# A nanobody against small ribosomal subunit protein cS23

The target is the eukaryotic small ribosomal subunit protein cS23.

Target sequence: MERFVLKFLLIDKVIAVCLDQKISNERLNPLTEYFFWPQRDAWEDMKNFIDNNDWIDPKDAVNILNRITEVINFWEESAQLKKEDIKNLNIKFPDCVFIVM

Starting nanobody: EVQLVESGGGLVQPGGSLRLSCAASGRTSSIFLTAWFRQAPGQEREFVAGIFLPRDLNLYADSVRGRFTNSRDNSKNTLYLQMNSLRAEDTAVYYCAALALPPVVPPYPDEIYIYWGQGTLVTVSS

A model of the two together, with the target as the first chain:
């Protein structure tokens, strides 16, 4: 997505996601708080945000939600395989931001 | 800028209790996570407990769940860690951490501000 960036925070056994808007190549504007998985349904929380913000183009909405699903699925598989697989997040999802604690 | 000051560390017998405090000052309004980490000699720093804001979602490492209780003052400026049933393996320097959203201005795109305290030593000795 050219207008949006997904940022993921990985801490312990939680993955959290927020959505930023690209103002320019140099500037991001935070749109959401962090939504958590699996303690909450981060996908549903993001969908609710998007549904309340009709200025977000439907194509971007679909892409945002699908990317969240893809990242969470990959993260769950990697957690089962060991922490070294987390390094592959940046390779597989180069348009997302990952912060690992 | 955010400054974090831990207190409450000390020497305690196995099975004992301690309460750690972390006082935050400065530009605290953009903090979205406050957390405790610990580091024992020769070990990597590990996550202990955290509170995600604004909904105050508490998260605990498996090694401390049921023994440690994380909490926050209504003022949002002080994080507490109540440590019960302490064990020798809990001996470590405990660090308070705060993660804050950046201002709208550079650097981009990967900026999250991470602030650390100087640490407080907890020793559990038989």
């Amino acid at each position: 997505m050219e207008r949006f960036v997904l940022k993921f925070l990985l801490i312990d056994k939680v993955i959290a996601v927020c959505l930023d808007q690209k103002i320019s190549n140099e500037r991001l504007n935070p749109l959401t708080e962090y939504f958590f998985w699996p303690q909450r349904d981060a996908w549903e929380d993001m969908k609710n945000f998007i549904d309340n913000n009709d200025w977000i183009d439907p194509k971007d909405a679909v892409n945002i939600l699908n990317r969240i699903t893809e990242v969470i699925n990959f993260w769950e598989e990697s957690a089962q395989l060991k922490k070294e697989d987390i390094k592959n997040l940046n390779i597989k999802f180069p348009d997302c931001v990952f912060i690992v604690m | 800028e955010v400054q974090l000051v831990e207190s409450g560390g000390g020497l305690v017998q196995p099975g004992g209790s301690l309460r750690l405090s972390c006082a935050a000052s400065g530009r605290t309004s953009s903090i979205f996570l406050t957390a405790w980490f610990r580091q024992a000699p020769g070990q990597e720093r590990e996550f202990v407990a955290g509170i995600f804001l604004p909904r105050d979602l508490n998260l605990y490492a498996d090694s401390v769940r049921g023994r440690f209780t994380n909490s926050r003052d209504n003022s949002k400026n002080t994080l507490y860690l109540q440590m019960n049933s302490l064990r020798a393996e809990d001996t470590a320097v405990y660090y308070c951490a705060a993660l804050a959203l950046p201002p709208v201005v550079p650097p981009y795109p990967d900026e999250i501000y991470i602030y650390w305290g100087q640490g407080t030593l907890v020793t559990v000795s038989s």

All structures and outcomes here are computed predictions, judged at the binding interface, and none is measured.

## CDR3 near target L28, V97 and I99

Step 1 changes I to V at position 112 of the binder (numbered sequentially along the chain), and predicted affinity stays about the same. Valine rests against target I99 as isoleucine does, so the extra carbon seems dispensable, although binder D110 loses its contact with target V97. The starting design remains the current lead.

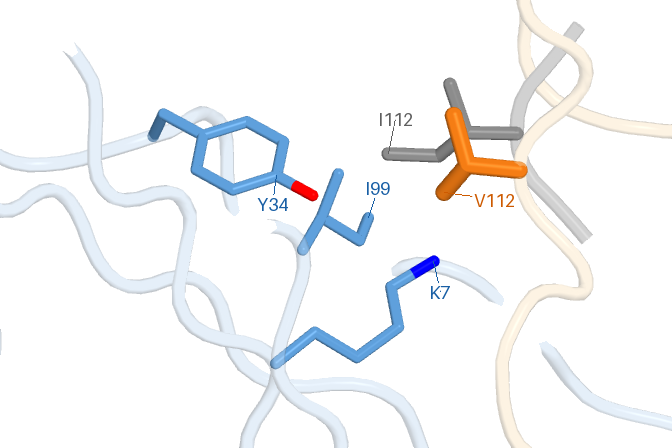
I to V at position 112, with the old side chain in gray, the new one in orange and target K7, Y34 and I99 in blue. These views use one predicted model apiece and draw its polar contacts as dashes; a bond that most other predictions lack is treated as absent in the text.

Step 2, D to E at position 110, is predicted to bind about as well as the current lead and is not kept. Aspartate lies against target V97, while the longer glutamate only grazes target K7 and L28. The V97 contact appears to contribute little.

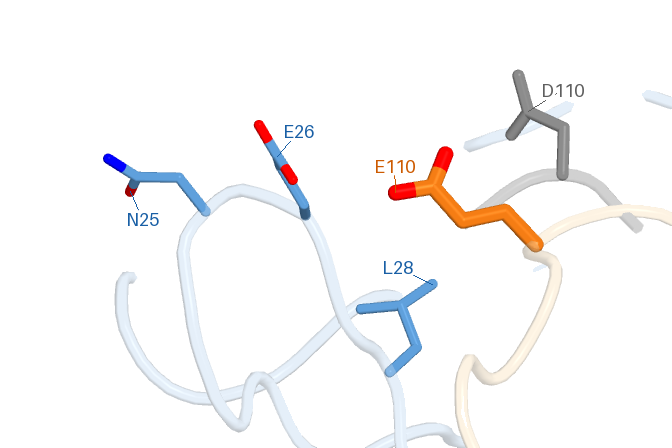
D to E at position 110 near target N25, E26 and L28, with the old binder overlaid on the new pose.

Step 3 mutates V to T at position 104, with no real change in predicted affinity. Valine only brushes target R27 and L28, so there is probably little to lose when the more polar threonine makes no lasting contact. Binder D110 again leaves target V97, and the current lead stands.

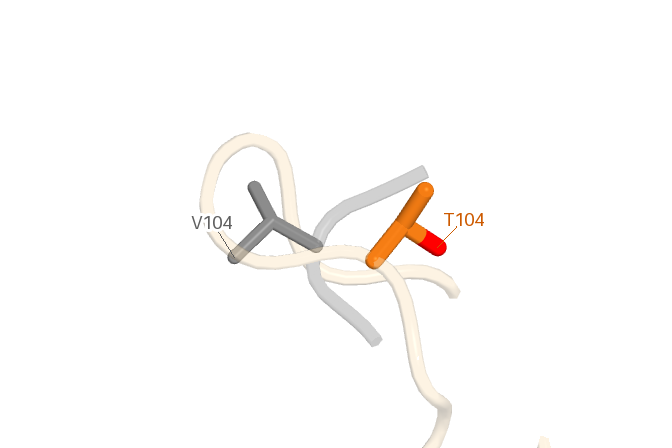
V to T at position 104, with the old binder overlaid on the new pose and no target residue close enough to draw.

## CDR2 and the surface around target E33

Step 4 combines R to S at position 55, L to A at 99, P to S at 109 and I to V at 112. Predicted affinity falls sharply, and the set is dropped. In the current lead, binder R55 forms a salt bridge with target E33, binder L99 covers target L9 and M101, and binder P109 meets target L28. Smaller side chains could weaken all of these, but the variant has no reliable pose to show which matters.

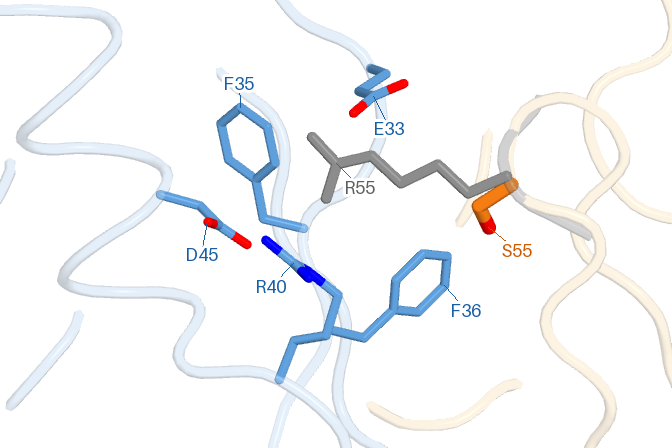
R to S at position 55, overlaid on the earlier pose beside target E33, F35, F36, R40 and D45.

Step 5, R to Y at position 55, leaves predicted binding level and is not adopted. Arginine pairs with target E33 but sits near the like charge of target R40. Tyrosine instead hydrogen-bonds to E33 and leans on target F36 and R40, while binder L57 loses touch with F36. These gains and losses plausibly cancel.

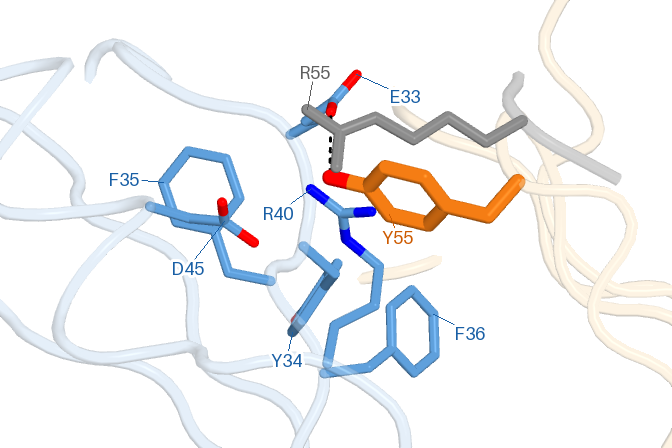
R to Y at position 55, with target E33, F36, R40 and their neighbours.

Step 6 changes F to Y at position 52, and the design is predicted to bind far better. Phenylalanine offers only nonpolar contact, with target I11 and F36. Tyrosine stays against F36, adds contact with target Y34, and hydrogen-bonds to target E33 and the backbone of Y34. Its hydroxyl probably fixes the ring in place by satisfying polar groups beside an aromatic patch.

Nearby, binder L33 now meets target I11, binder R55 presses against target E33, and binder L59 reaches target F36. This variant becomes the current lead.

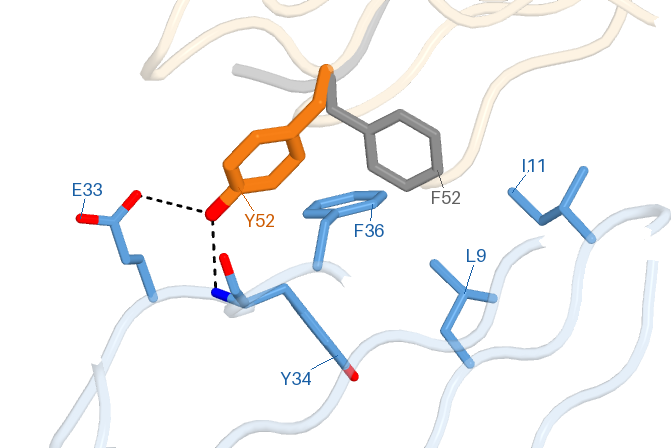
F to Y at position 52, with target L9, I11, E33, Y34 and F36.

Step 7 brings Y to V at position 52, L to I at 57, L to Y at 59 and P to F at 106. It is predicted to bind far worse and is discarded. Valine cannot make the side-chain hydrogen bonds of binder Y52, and replacing the leucines may disturb the fit over target V14, F36 and Q39. The variant cannot be placed with confidence, so these explanations remain tentative.

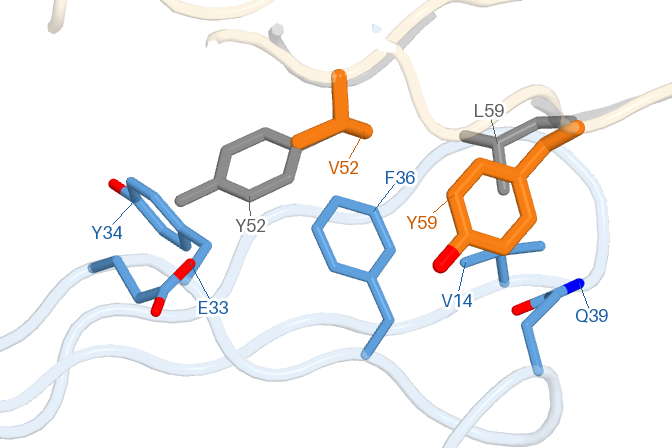
L to Y at position 59 and Y to V at 52, overlaid on the earlier pose with target V14, E33, Y34, F36 and Q39.

## CDR3 and CDR1 around target K7, Y34 and M101

Step 8 changes P to E at position 103, D to N at 110, E to P at 111 and Y to E at 113. Predicted affinity holds steady, and none is carried forward. Binder positions 103 and 113 have no stable contact before or after, which may explain why they accept a charge. Binder N110 skims target I99, P111 meets target K7 and P109 gains target V97, without evident net benefit.

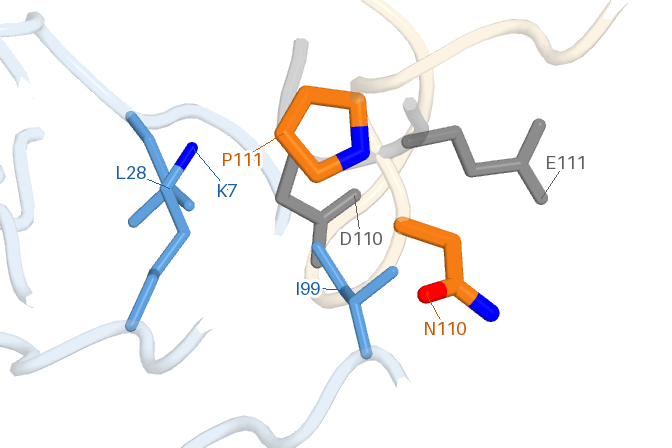
D to N at position 110 and E to P at 111, with target K7, L28 and I99.

Step 9, Y to N at position 108, makes little difference to predicted binding. Binder Y108 lies on target E26, R27 and L28 in the starting design but has no persistent contact in the current lead, so the ring seems expendable here. Asparagine only grazes E26 and is not kept.

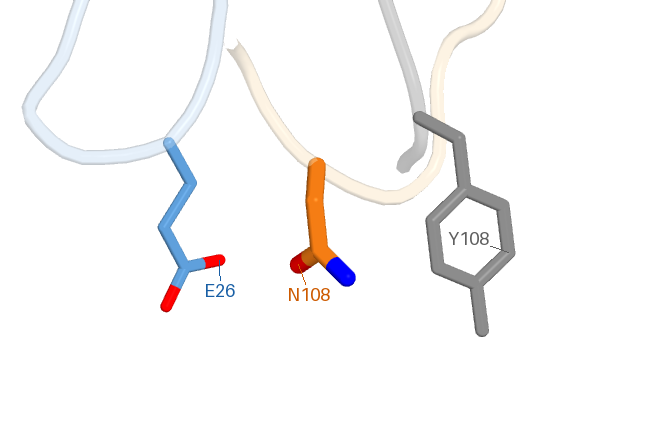
Y to N at position 108, with target E26.

Step 10 combines Y to V at position 52, A to I at 97, D to M at 110 and I to F at 114. Predicted affinity falls steeply, so the current lead stays. Hydrophobic contact grows in CDR3: binder I97 meets target M101, M110 meets target V97, and F114 covers target I99 and M101.

However, binder V52 retains only target F36, with no hydrogen bonds, and binder R55 and L59 lose their packing against target E33 and F36, respectively. The CDR2 losses probably outweigh the additions, though no mutation is isolated.

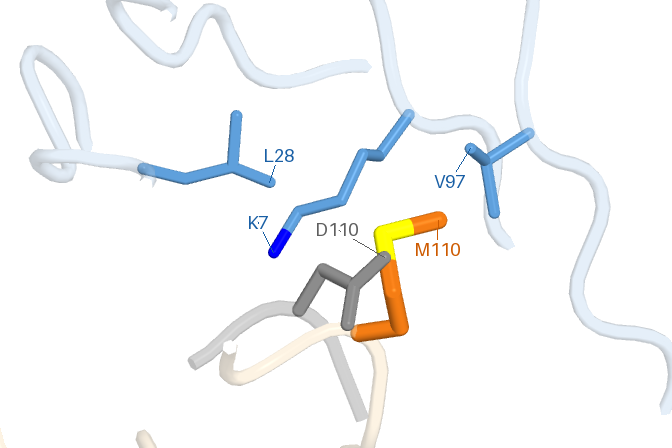
D to M at position 110, with target K7, L28 and V97.

Step 11 mutates P to L at position 109 and is predicted to bind far worse. Proline makes only glancing contact with target K7 and L28, and the variant has no dependable pose, so contacts do not explain the drop. Proline restricts the backbone and may support the loop's shape in this sequence context. It stays in the current lead.

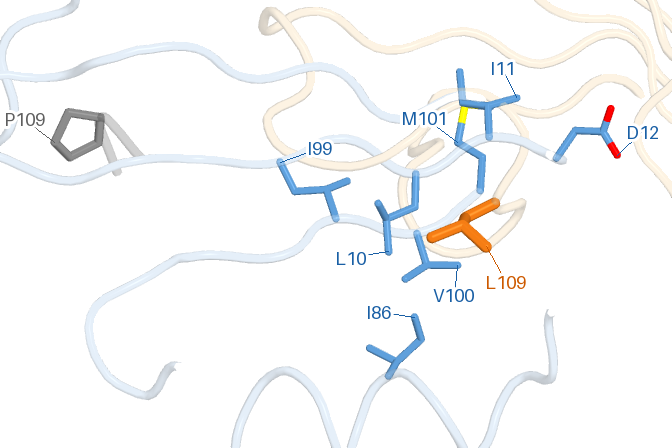
P to L at position 109, overlaid on the earlier pose with target residues including I11, I99 and M101.

Step 12, F to M at position 32, leaves predicted affinity essentially unchanged and is not retained. Both side chains rest on target Y34, suggesting that a flexible hydrophobic group can stand in for the ring. Binder L33 and I114 gain contact with target M101, while binder L59 loses target V14.

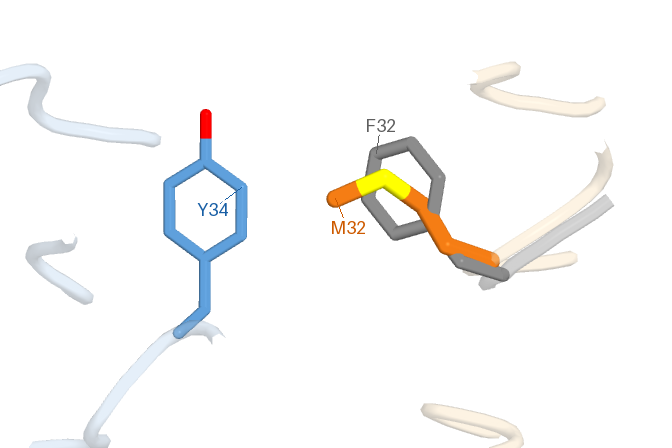
F to M at position 32, with target Y34.

## The loops facing target E26 to Q39

Step 13 changes P to Q at position 109, and predicted affinity falls a long way. No trustworthy pose emerges, and proline's faint contacts with target K7 and L28 again cannot account for the loss. Polar glutamine fares like nonpolar leucine, which points to loop shape more than polarity. The mutation is dropped.

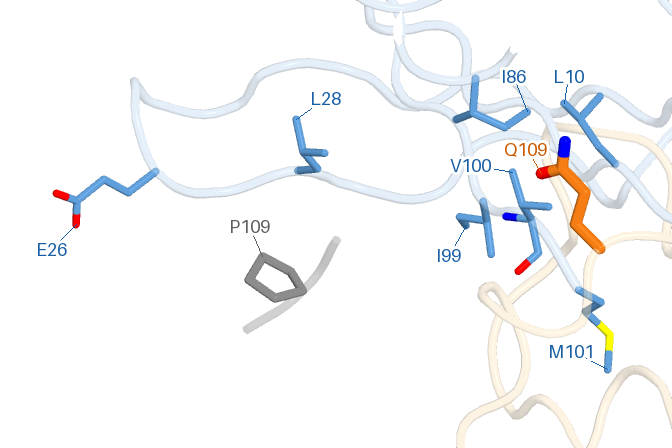
P to Q at position 109, overlaid on the earlier pose with target residues including E26, L28 and I99.

Step 14 makes L to V at position 57, L to M at 99, D to S at 110 and I to Y at 112. The variant is predicted to bind much worse and is set aside. In the current lead, binder L57 fits against target F36 and Q39, L99 against target L9 and M101, and I112 against target I99. Reshaping these patches together may spoil the fit, but the new pose is too uncertain to tell.

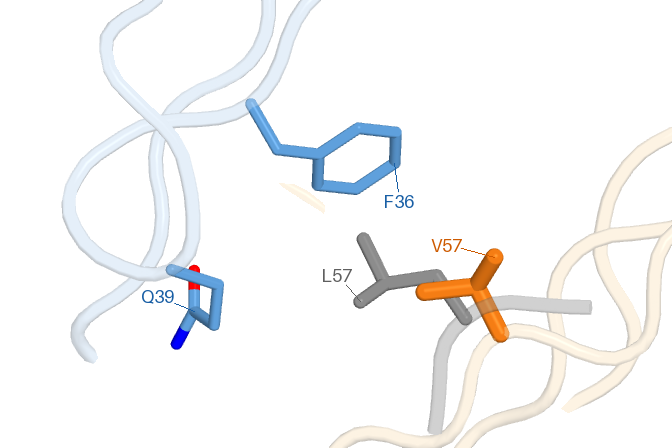
L to V at position 57, overlaid on the earlier pose with target F36 and Q39.

Step 15 combines T to M at position 34, P to T at 107, P to I at 109 and D to N at 110. Predicted affinity rises, and the variant becomes the current lead. Where the prolines only brush the target, binder T107 forms a backbone-to-backbone hydrogen bond with target L28, and binder I109 forms one with target E26 while resting on L28. Binder V105 gains target P30 and Y108 gains target R27. Binder R55 packs less closely on target E33 but keeps its salt bridge, and binder M34 and N110 make no lasting contact.

Proline has no backbone NH to donate, so replacing both may let CDR3 pair with the target's strand. Given the outcomes for leucine and glutamine at 109, isoleucine may depend on the accompanying mutations or on its own strand-favoring branched shape. No single mutation can take the credit.

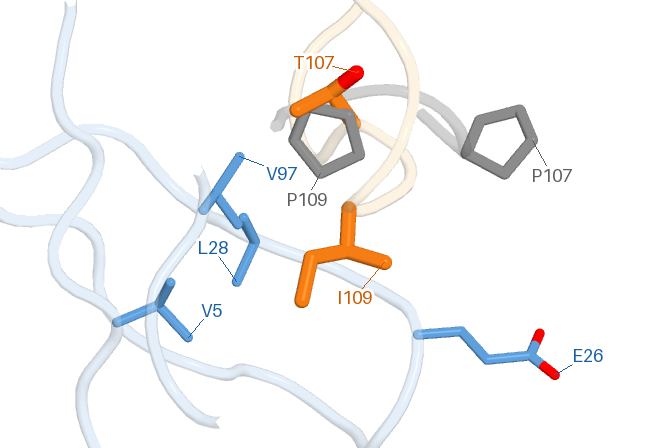
P to I at position 109 and P to T at 107 near target V5, E26, L28 and V97, with the old binder overlaid on the new pose.

Step 16 changes R to G at position 55, T to P at 107, I to K at 109 and N to D at 110. It is predicted to bind far worse and is not kept. Glycine cannot form the salt bridge with target E33, proline may interrupt the backbone pairing, and lysine is likely a poorer partner for target L28. Without a reliable pose, these remain inferences.

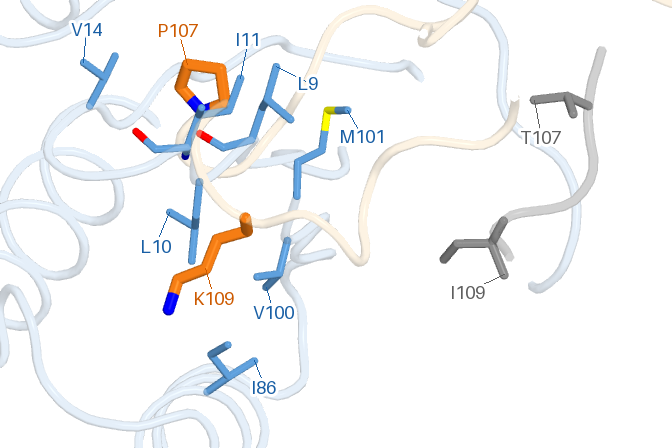
I to K at position 109 and T to P at 107, overlaid on the earlier pose with target residues including L9, I11 and M101.

Step 17 brings L to F at position 57, V to I at 105, P to K at 106 and Y to K at 108. Predicted affinity falls, and the current lead stands. Binder F57 keeps leucine's partners, target F36 and Q39, but I105 leaves target N29 and P30, and neither lysine maintains the packing on target R27. The backbone bonds to target E26 and L28 disappear, as does the bond from binder Y52 to target E33. The original CDR3 side chains may therefore help hold the paired backbone in place.

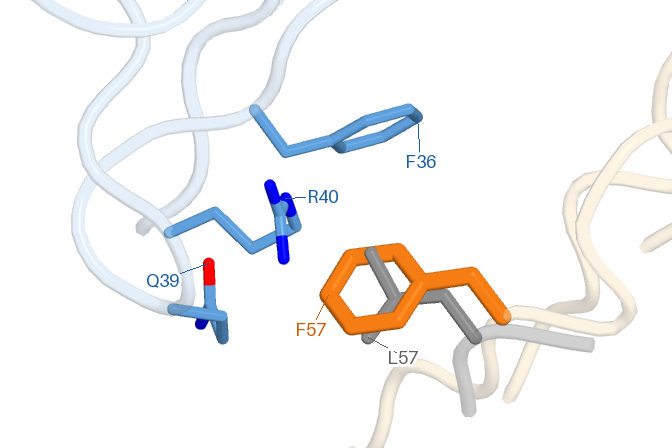
L to F at position 57, with target F36, Q39 and R40.

## The whole interface

The best design comes from step 15 and is predicted to bind far better than the start. It carries Y52 from step 6 together with M34, T107, I109 and N110.

Final sequence: EVQLVESGGGLVQPGGSLRLSCAASGRTSSIFLMAWFRQAPGQEREFVAGIYLPRDLNLYADSVRGRFTNSRDNSKNTLYLQMNSLRAEDTAVYYCAALALPPVVPTYINEIYIYWGQGTLVTVSS

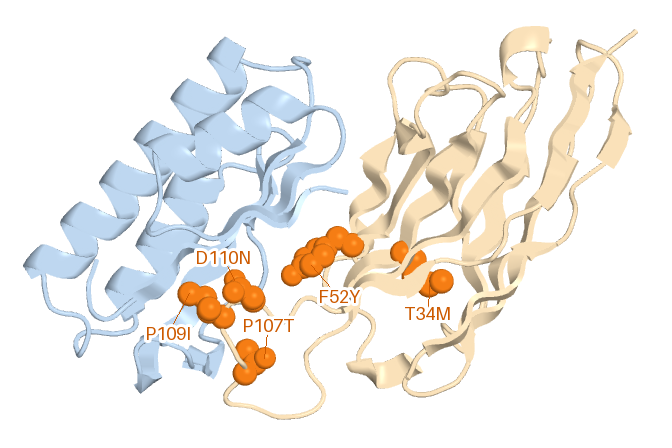
The final complex, with the target in pale blue, the binder in pale orange and the side chains that differ from the start as orange spheres.

The predictions most clearly favor tyrosine at binder position 52, with its ring against target Y34 and F36 and its hydroxyl available to E33 and the Y34 backbone. Beside it, binder position 55 suits a partner for target E33, either arginine or tyrosine, and leucines at 57 and 59 cover target F36 and Q39. In CDR3, they favor T107 and I109 together, pairing with the backbone of target L28 and E26 while binder V105, P106 and Y108 lie along the same stretch.

Hydrophobic side chains supply most of the remaining modelled interface: binder F32 (or methionine) on target Y34, L33 and F47 on target I11, F37 and L99 on target M101, and I112 (or valine) on target I99. Binder D62 adds a salt bridge to target K13, though no step tests it.

The predictions disfavor replacing binder P109 alone with leucine or glutamine. They also disfavor the combinations that remove Y52, put lysines along the paired stretch of CDR3, or alter L99 along with other packed residues. Extra hydrophobic contact near target I99 and M101 is not predicted to make up for losing the hydrogen bonds of CDR2.